# Fitting an antibody to a site of helices and a loop

How can one antibody surface satisfy both oily and charged side chains? The site considered here, on 6-carboxy-5,6,7,8-tetrahydropterin synthase from Bdellovibrionales, mixes leucines, phenylalanines and a proline with acids and lysines across helices and a loop. Covering nonpolar groups pays, but taking water from a charge costs energy unless a partner replaces it.

Every structure and outcome below is a computer prediction, and none comes from a laboratory measurement.

Target sequence, possibly a single domain: MTKISLSRRSYFSAAHRYYNKQWTEEINKKVFGLCYSEKGHGHNYILDTFVSGPVNKDTGMIINLIDLDALLKNFVNILDHKHLNFDLPYFKTIIPTTENIAGFCFKEIKTLLKDNALSIQLEQIRLYENQDLWVDIINE

Starting antibody Fv: VH: QVQLQQSGAELVKPGASVKLSCKASGYTFTDYDMNWVRQRPEQGLEWIGWIVPSNGNTQYNEKFKGKATLTTDTSSSTAYMQLSRLTSEDSAVYFCARSDGDSTGVYWGQGTLVTVSA VL: DIVMTQSPATLSVTPGDRVSLSCRASQSNSALVHWYQQKSHESPRLLIKYAVFLYSGIPSRFSGSGSGSDFTLSINSVEPEDVGVYYCQNETNTTVTFGAGTKLELK

A model of the two together, with the target as the first chain:
Amino acid sequence: MTKISLSRRSYFSAAHRYYNKQWTEEINKKVFGLCYSEKGHGHNYILDTFVSGPVNKDTGMIINLIDLDALLKNFVNILDHKHLNFDLPYFKTIIPTTENIAGFCFKEIKTLLKDNALSIQLEQIRLYENQDLWVDIINE
Amino acid sequence: QVQLQQSGAELVKPGASVKLSCKASGYTFTDYDMNWVRQRPEQGLEWIGWIVPSNGNTQYNEKFKGKATLTTDTSSSTAYMQLSRLTSEDSAVYFCARSDGDSTGVYWGQGTLVTVSA
Amino acid sequence: DIVMTQSPATLSVTPGDRVSLSCRASQSNSALVHWYQQKSHESPRLLIKYAVFLYSGIPSRFSGSGSGSDFTLSINSVEPEDVGVYYCQNETNTTVTFGAGTKLELK
């Protein structure tokens, strides 16, 4: 059977810095390069969220997009205009790489959908750091 | 299933120290920060500090620096808070609380009453 | 240092009333605001995450709104069991700050 997946794009801007507290400055610099800079750096992230669920026979929709958009807008506000290393407790011990930011997004969106919308499931997120670099997390 | 079981009530004299415990179960202790919160009689909640069990890092509310010391024992999944140089103003209920990642206080212990009386 | 100012200090209500509790942050970038309920002789209970997200198991009569520096907890139709103190909380990776609380009581 084919599965219908609905996707919605969201945006946020955030700054971050990569470092491992267990490593010397030399090792951090060697491994992370420019991403180790104490001043940090920022990106304009694009977040694609893929959801699935039964198509409602009366509306023809998996979910009302107004509801999904409101949830996603409120979610990305958690990250938007933040320095991830300093402003979010999640990243006090987790390095805010694109992979780990995507992990945060997947975990939190999955929970928020479960807590606030019972009939849809999170299938995938895709987090772009820029148009040429993204991370996919797929619910399997 | 997640439980935070705190140690029993303490009655102590001014100038003494007390060590409170918070035993965690139902989750991987080293995966989540532990917070401590004070509530004096008829008053609101005051954050004391947090500790990261995986590496022992702490952060304190400035008000409690020198008063509170947070430690953990990962082998027993237990968080500790030592309160030193107790005065009557330290009489309160003390809670431990665990986050669900990025929200403080999703799971709370039952609280430990500390009474400081001459 | 973010200060969380809650108002009113006490709110007297009748069951069925729609009520709103206010929380103001001293800095406009405090986006990580949570709401807690504490009933008499109990531990606090998380109601709302990130200003707007209802926590699992919390009745749908509770809702949160706001962003930036102004946040509101709303109870659509107050029930007798809603009596207690409501706290807003701000957090960063280094600090956690509670408001002084709003006491909700029956008339």

Numbering is sequential along each chain. Each step modifies the running best and is compared with it, and mutations are discarded unless said to be kept.

## Charged and aromatic contacts

Q: Step 1 combines heavy W50D and light N93L. Heavy Trp50 lies against target Lys92, while light Asn93 hydrogen-bonds to the backbone of target Asn85 and Phe86 and touches Phe86 and Lys92. What happens?

A: Predicted binding is weaker. The variant has no reliable placement on the target, and either mutation could be responsible.

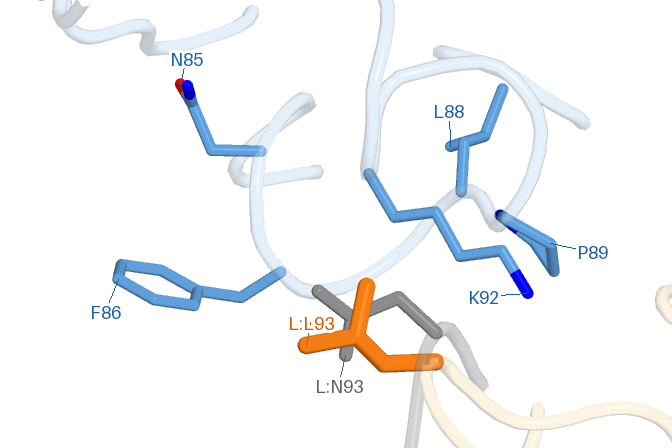
Light N93L near target Phe86 and Lys92, with the old side chain gray, the new one orange and target residues blue. Each close-up shows one of several predicted models, with close polar atoms joined by dashes; the text counts only contacts that most of the models share.

Q: Light Lys49, in the framework, forms a salt bridge with target Glu108. What does K49N do in step 2?

A: It is computed to be unfavorable, and the pose becomes uncertain. Shorter, neutral asparagine presumably cannot replace the charge pairing.

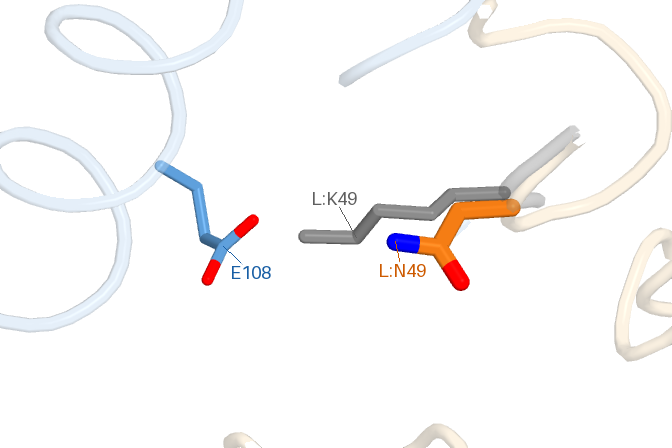
Light K49N near target Glu108, laid onto the earlier design's pose.

Q: Step 3 pairs heavy W50L with light L54A. Heavy Trp50 meets target Lys92, and light Leu54 grazes target Asp115. How do smaller nonpolar residues fare?

A: Predicted binding weakens, with no dependable pose. Leucine may cover the lysine's carbon chain less well than a broad ring does, though L54A could also contribute.

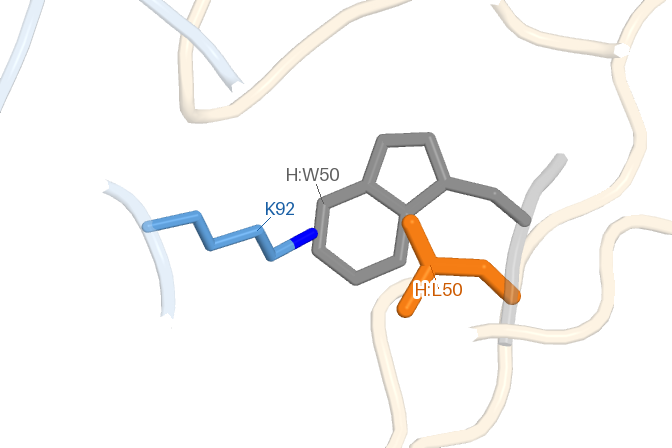
Heavy W50L beside target Lys92.

Q: Heavy Asp33 forms a salt bridge with target Lys92, heavy Gly101 brushes target Tyr90, and light Leu32 rests on target Leu88. What comes of heavy D33E, heavy G101R and light L32K in step 4?

A: The set is computed to be unfavorable and cannot be placed reliably. Putting a charge against a leucine is one plausible cost among several.

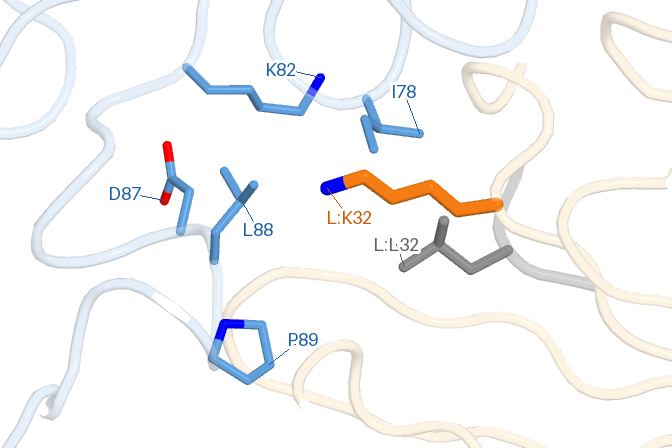
Light L32K near target Ile78, Lys82 and Leu88.

Q: Step 5 makes heavy D33A, light L32I and light F53R. Heavy Asp33 and light Leu32 meet target Lys92 and Leu88, while light Phe53 lies on target Asn74, Phe75 and Leu112. Which way does this go?

A: Toward weaker predicted binding, with the pose unresolved. Losing a salt bridge or putting arginine on a largely nonpolar patch could each explain it.

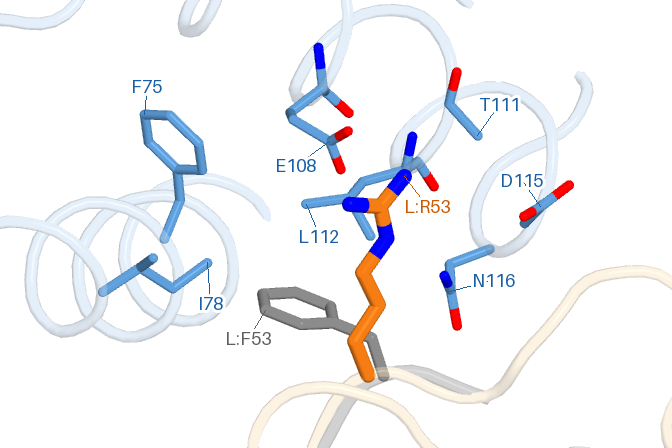
Light F53R near target Phe75 and Leu112, laid onto the earlier design's pose.

Q: What if step 6 puts neutral polar residues at those contacts with target Lys92 and Leu88, through heavy D33Q and light L32T?

A: The pair is computed to be unfavorable, and no trustworthy pose emerges. Glutamine lacks the charge and threonine offers less nonpolar surface, but their effects cannot be separated.

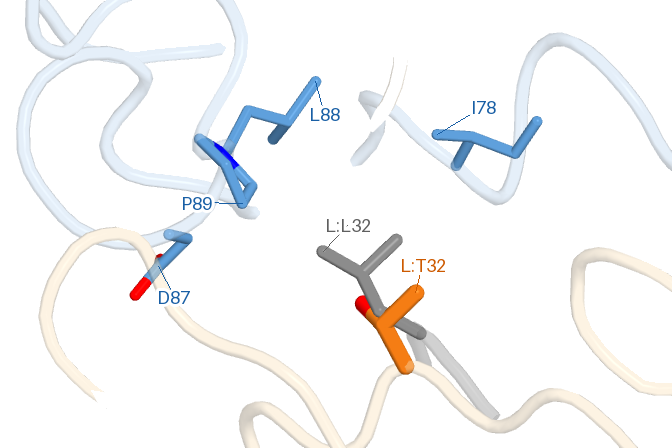
Light L32T near target Ile78 and Leu88.

## The light-chain loops

Q: Step 7 is light N93A, in CDR-L3. The asparagine bonds to the backbone of target Asn85 and Phe86 and touches Phe86 and Lys92. What does trimming it do?

A: Predicted binding is much stronger, and N93A is kept. Alanine loses the Asn85 bond but retains the packing and backbone-to-backbone bond with target Phe86, while heavy Ser103 now meets target Pro89. A small side chain may let the loops settle together more comfortably.

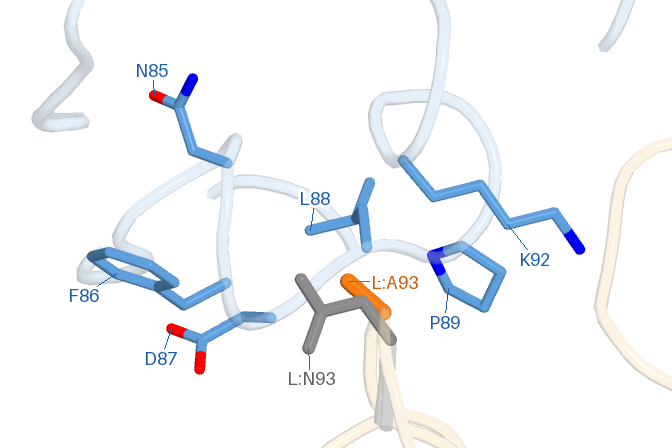
Light N93A near target Asn85, Phe86 and Lys92.

Q: Light Ala31, in CDR-L1, has no persistent contact with the target. How does A31K fare in step 8?

A: It is computed to be strongly unfavorable, leaving the pose in doubt. The contacts do not explain why.

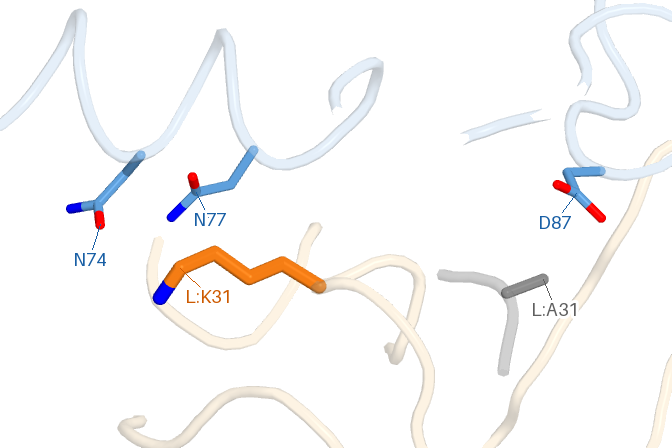
Light A31K near target Asn74, Asn77 and Asp87, laid onto the earlier design's pose.

Q: In CDR-L2, light Phe53 now covers target Leu71, Asn74, Phe75 and Leu112, and light Tyr55 skims target Asp115. What follows from F53M with Y55F in step 9?

A: Much weaker predicted binding follows, without a reliable pose. The patch may prefer a rigid ring to flexible methionine, although the lost tyrosine hydroxyl could also matter.

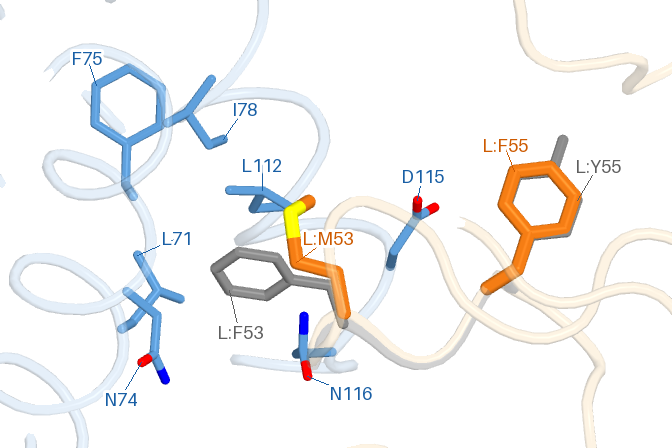
Light F53M and Y55F near target Phe75, Leu112 and Asp115, laid onto the earlier design's pose.

## The target loop and the rim

Q: Heavy Asp33 pairs with target Lys92, and heavy Trp50 leans on it. Step 10 relocates the acid with heavy D33Q and W50E. What is the result?

A: The exchange is computed to be unfavorable. Heavy Glu50 does form a salt bridge with the lysine, while heavy Gln33 loses steady contact. Light Leu32 gains target Pro89, and light Ala93 gains a backbone hydrogen bond to target Lys92. These apparently cannot replace an acid and a ring working together.

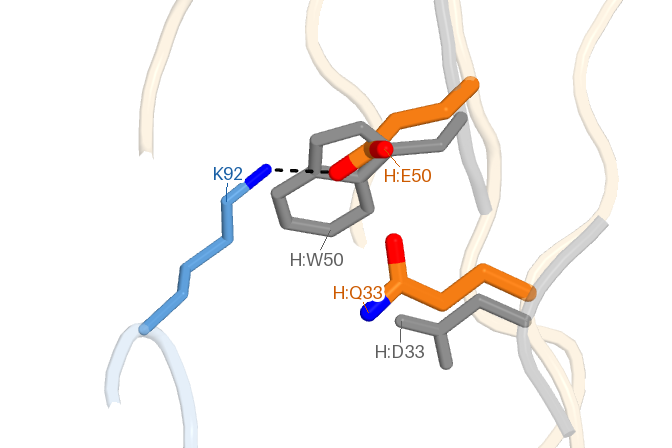
Heavy W50E and D33Q around target Lys92.

Q: Step 11 brings heavy V52I, heavy S103N and light E91R. Heavy Val52 grazes target Thr93, while heavy Ser103 and light Glu91 touch target Pro89. How does the trio do?

A: Predicted binding is stronger, and all three are kept. Heavy Ile52 reaches target Lys92 and Thr93, and heavy Asn103 adds a hydrogen bond to the backbone of target Pro89. Light Arg91 stays on the proline but brings positive charge near the lysine, and heavy Asp100 loses a backbone bond to target Lys107. The gains seem to outweigh these costs, though no single mutation can be credited.

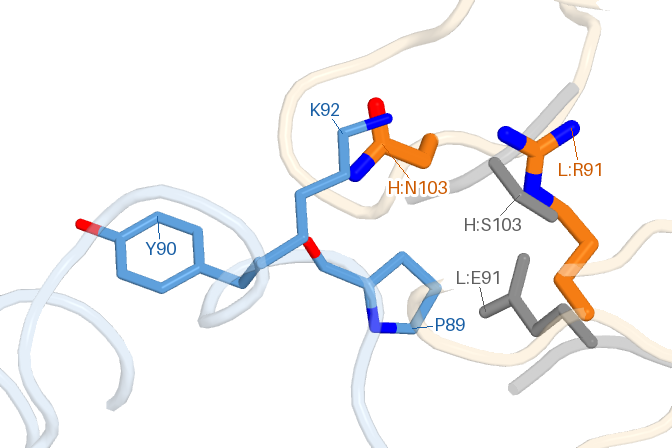
Light E91R and heavy S103N near target Pro89, Tyr90 and Lys92.

Q: Light Leu54 now has no lasting target contact. Does L54R matter in step 12?

A: Predicted binding is essentially unchanged. The arginine only brushes target Asp115, probably too loosely to count.

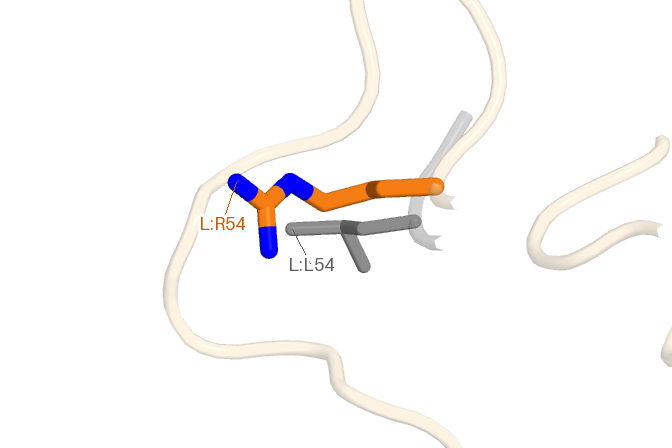
Light L54R, with no target residue close enough to be drawn.

## The CDR3 loops and their neighbors

Q: Step 13 makes heavy G101E, D102T and N103H. Heavy Gly101 skims target Tyr90, Lys107 and Glu108, heavy Asp102 sits near the like-charged Glu108, and heavy Asn103 bonds to target Pro89. What is the net effect?

A: It is computed to be about neutral. Heavy Thr102 meets target Phe104 and hydrogen-bonds to Glu108, while heavy Glu101 grazes Tyr90. Heavy His103 touches target Pro89 and Tyr90 but loses the backbone bond, so gain and loss may cancel.

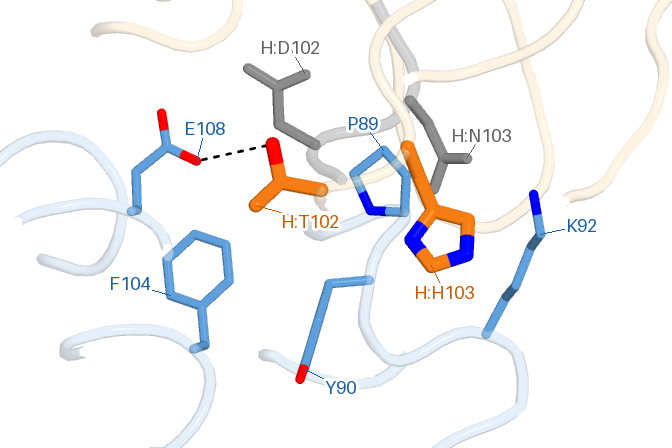
Heavy D102T and N103H near target Pro89, Phe104 and Glu108.

Q: Heavy Trp50 lies on target Lys92, and light Ala93 now touches that lysine as well as its backbone partner, target Phe86. What do heavy W50Y and light A93M do in step 14?

A: Predicted binding is far weaker, and the pose is uncertain. Methionine may crowd a spot that suits alanine, but the ring swap could share the blame.

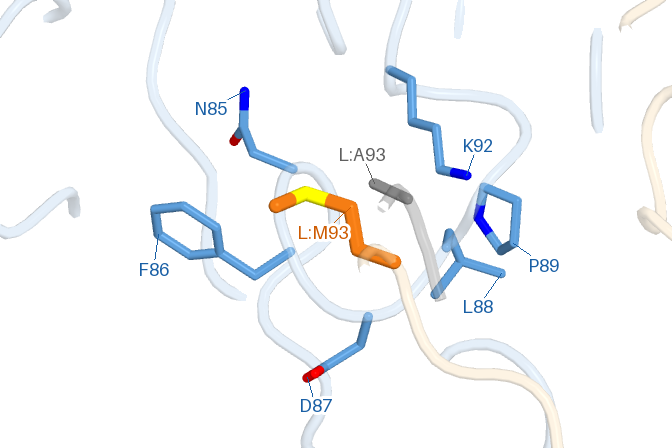
Light A93M near target Phe86 and Lys92.

Q: Step 15 combines heavy N103I, light L32F and light R91E. Heavy Asn103 and light Arg91 contact target Pro89, and light Leu32 touches target Ile78, Lys82 and Leu88. What should we expect?

A: The combination is computed to be highly unfavorable. Light Phe32 spreads over target Ile78, Asp87, Leu88 and Pro89, light Glu91 stays on the proline, and heavy Asp102 shifts toward it, away from target Glu108. Heavy Ile103 loses its hydrogen bond and all steady contact, a possible cause that is not isolated here.

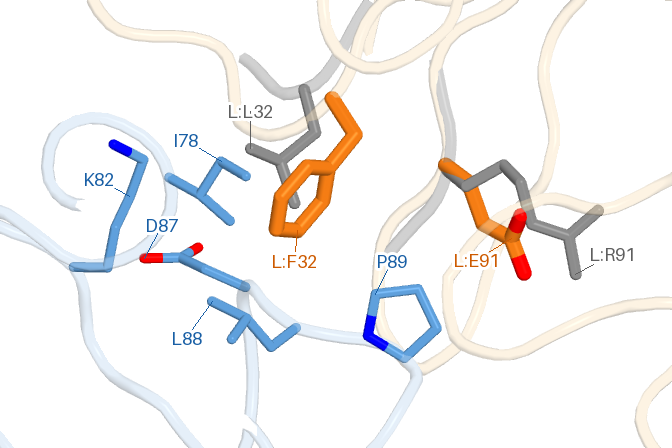
Light L32F and R91E near target Ile78, Leu88 and Pro89.

Q: Step 16 takes heavy G101E and D102T by themselves. The glycine brushes target Tyr90, Lys107 and Glu108, and the aspartate lies near Glu108. How does this pair fare?

A: It is computed to be favorable, and both mutations are kept. Heavy Thr102 nestles against target Tyr90, Phe104 and Glu108, hydrogen-bonding to the glutamate, while heavy Glu101 makes only glancing contact. Heavy Asn103 gains a bond to target Lys92, and light Tyr50 meets Glu108. Replacing repulsion with a hydrogen bond likely helps, though the pair is never split. Step 13 differs only by N103H, so asparagine appears to suit that position better.

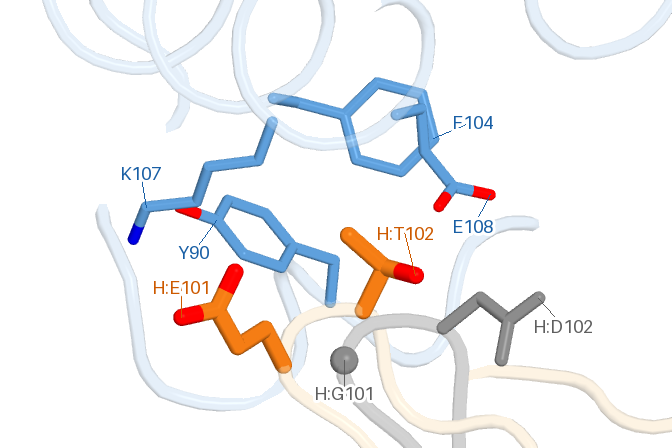
Heavy D102T and G101E near target Tyr90, Phe104, Lys107 and Glu108.

Q: Light Thr94 has no steady partner on the target. What does T94Y bring in step 17?

A: Predicted binding stays about level. The tyrosine reaches target Phe86, but heavy Asn103 loses its bond to target Lys92 and light Phe53 loses target Leu71, perhaps offsetting the gain.

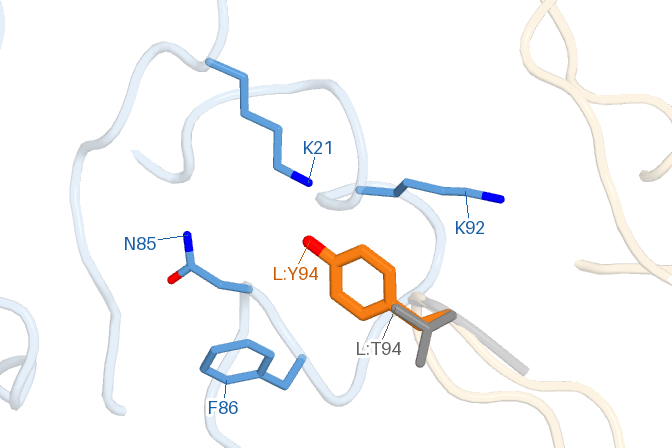
Light T94Y near target Phe86 and Lys92.

## What the target wants

The overall best comes from step 16, carrying heavy V52I, G101E, D102T and S103N with light E91R and N93A. Its predicted binding is much stronger than the starting design's, and its interface is modelled with moderate confidence.

Its sequence: VH: QVQLQQSGAELVKPGASVKLSCKASGYTFTDYDMNWVRQRPEQGLEWIGWIIPSNGNTQYNEKFKGKATLTTDTSSSTAYMQLSRLTSEDSAVYFCARSDETNTGVYWGQGTLVTVSA VL: DIVMTQSPATLSVTPGDRVSLSCRASQSNSALVHWYQQKSHESPRLLIKYAVFLYSGIPSRFSGSGSGSDFTLSINSVEPEDVGVYYCQNRTATTVTFGAGTKLELK

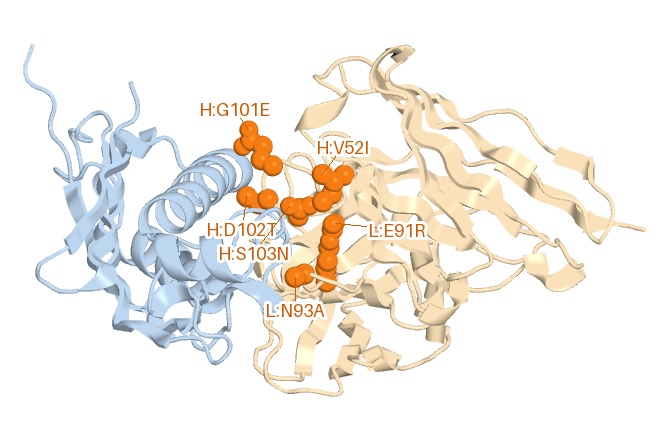
The whole final complex, with the target pale blue, the binder pale orange and side chains that differ from the start as orange spheres.

Along the target loop, the predictions favor small light Ala93, whose backbone pairs with target Phe86, and polar heavy Asn103 beside target Pro89 and Lys92. They also favor flanking that lysine with an acid and a broad ring, heavy Asp33 and Trp50, although both are only ever changed alongside other residues.

On the helices, target Glu108 is best served in these models by a positive charge, light Lys49, and neutral hydrogen-bond donors, heavy Thr102 and light Tyr50. Nonpolar patches appear to want matching cover: aromatic light Phe53 over target Leu71, Phe75 and Leu112, and aliphatic light Leu32 over target Ile78 and Leu88, again judging from combined mutations.

The predictions argue against removing the charge at light 49 or placing lysine at light 31 and, more tentatively, against bulk at light 93 or an acid at heavy 102. Longer side chains at light 54 and 94 bring no computed benefit, so an added contact is worth judging by what the rest of the interface gives up.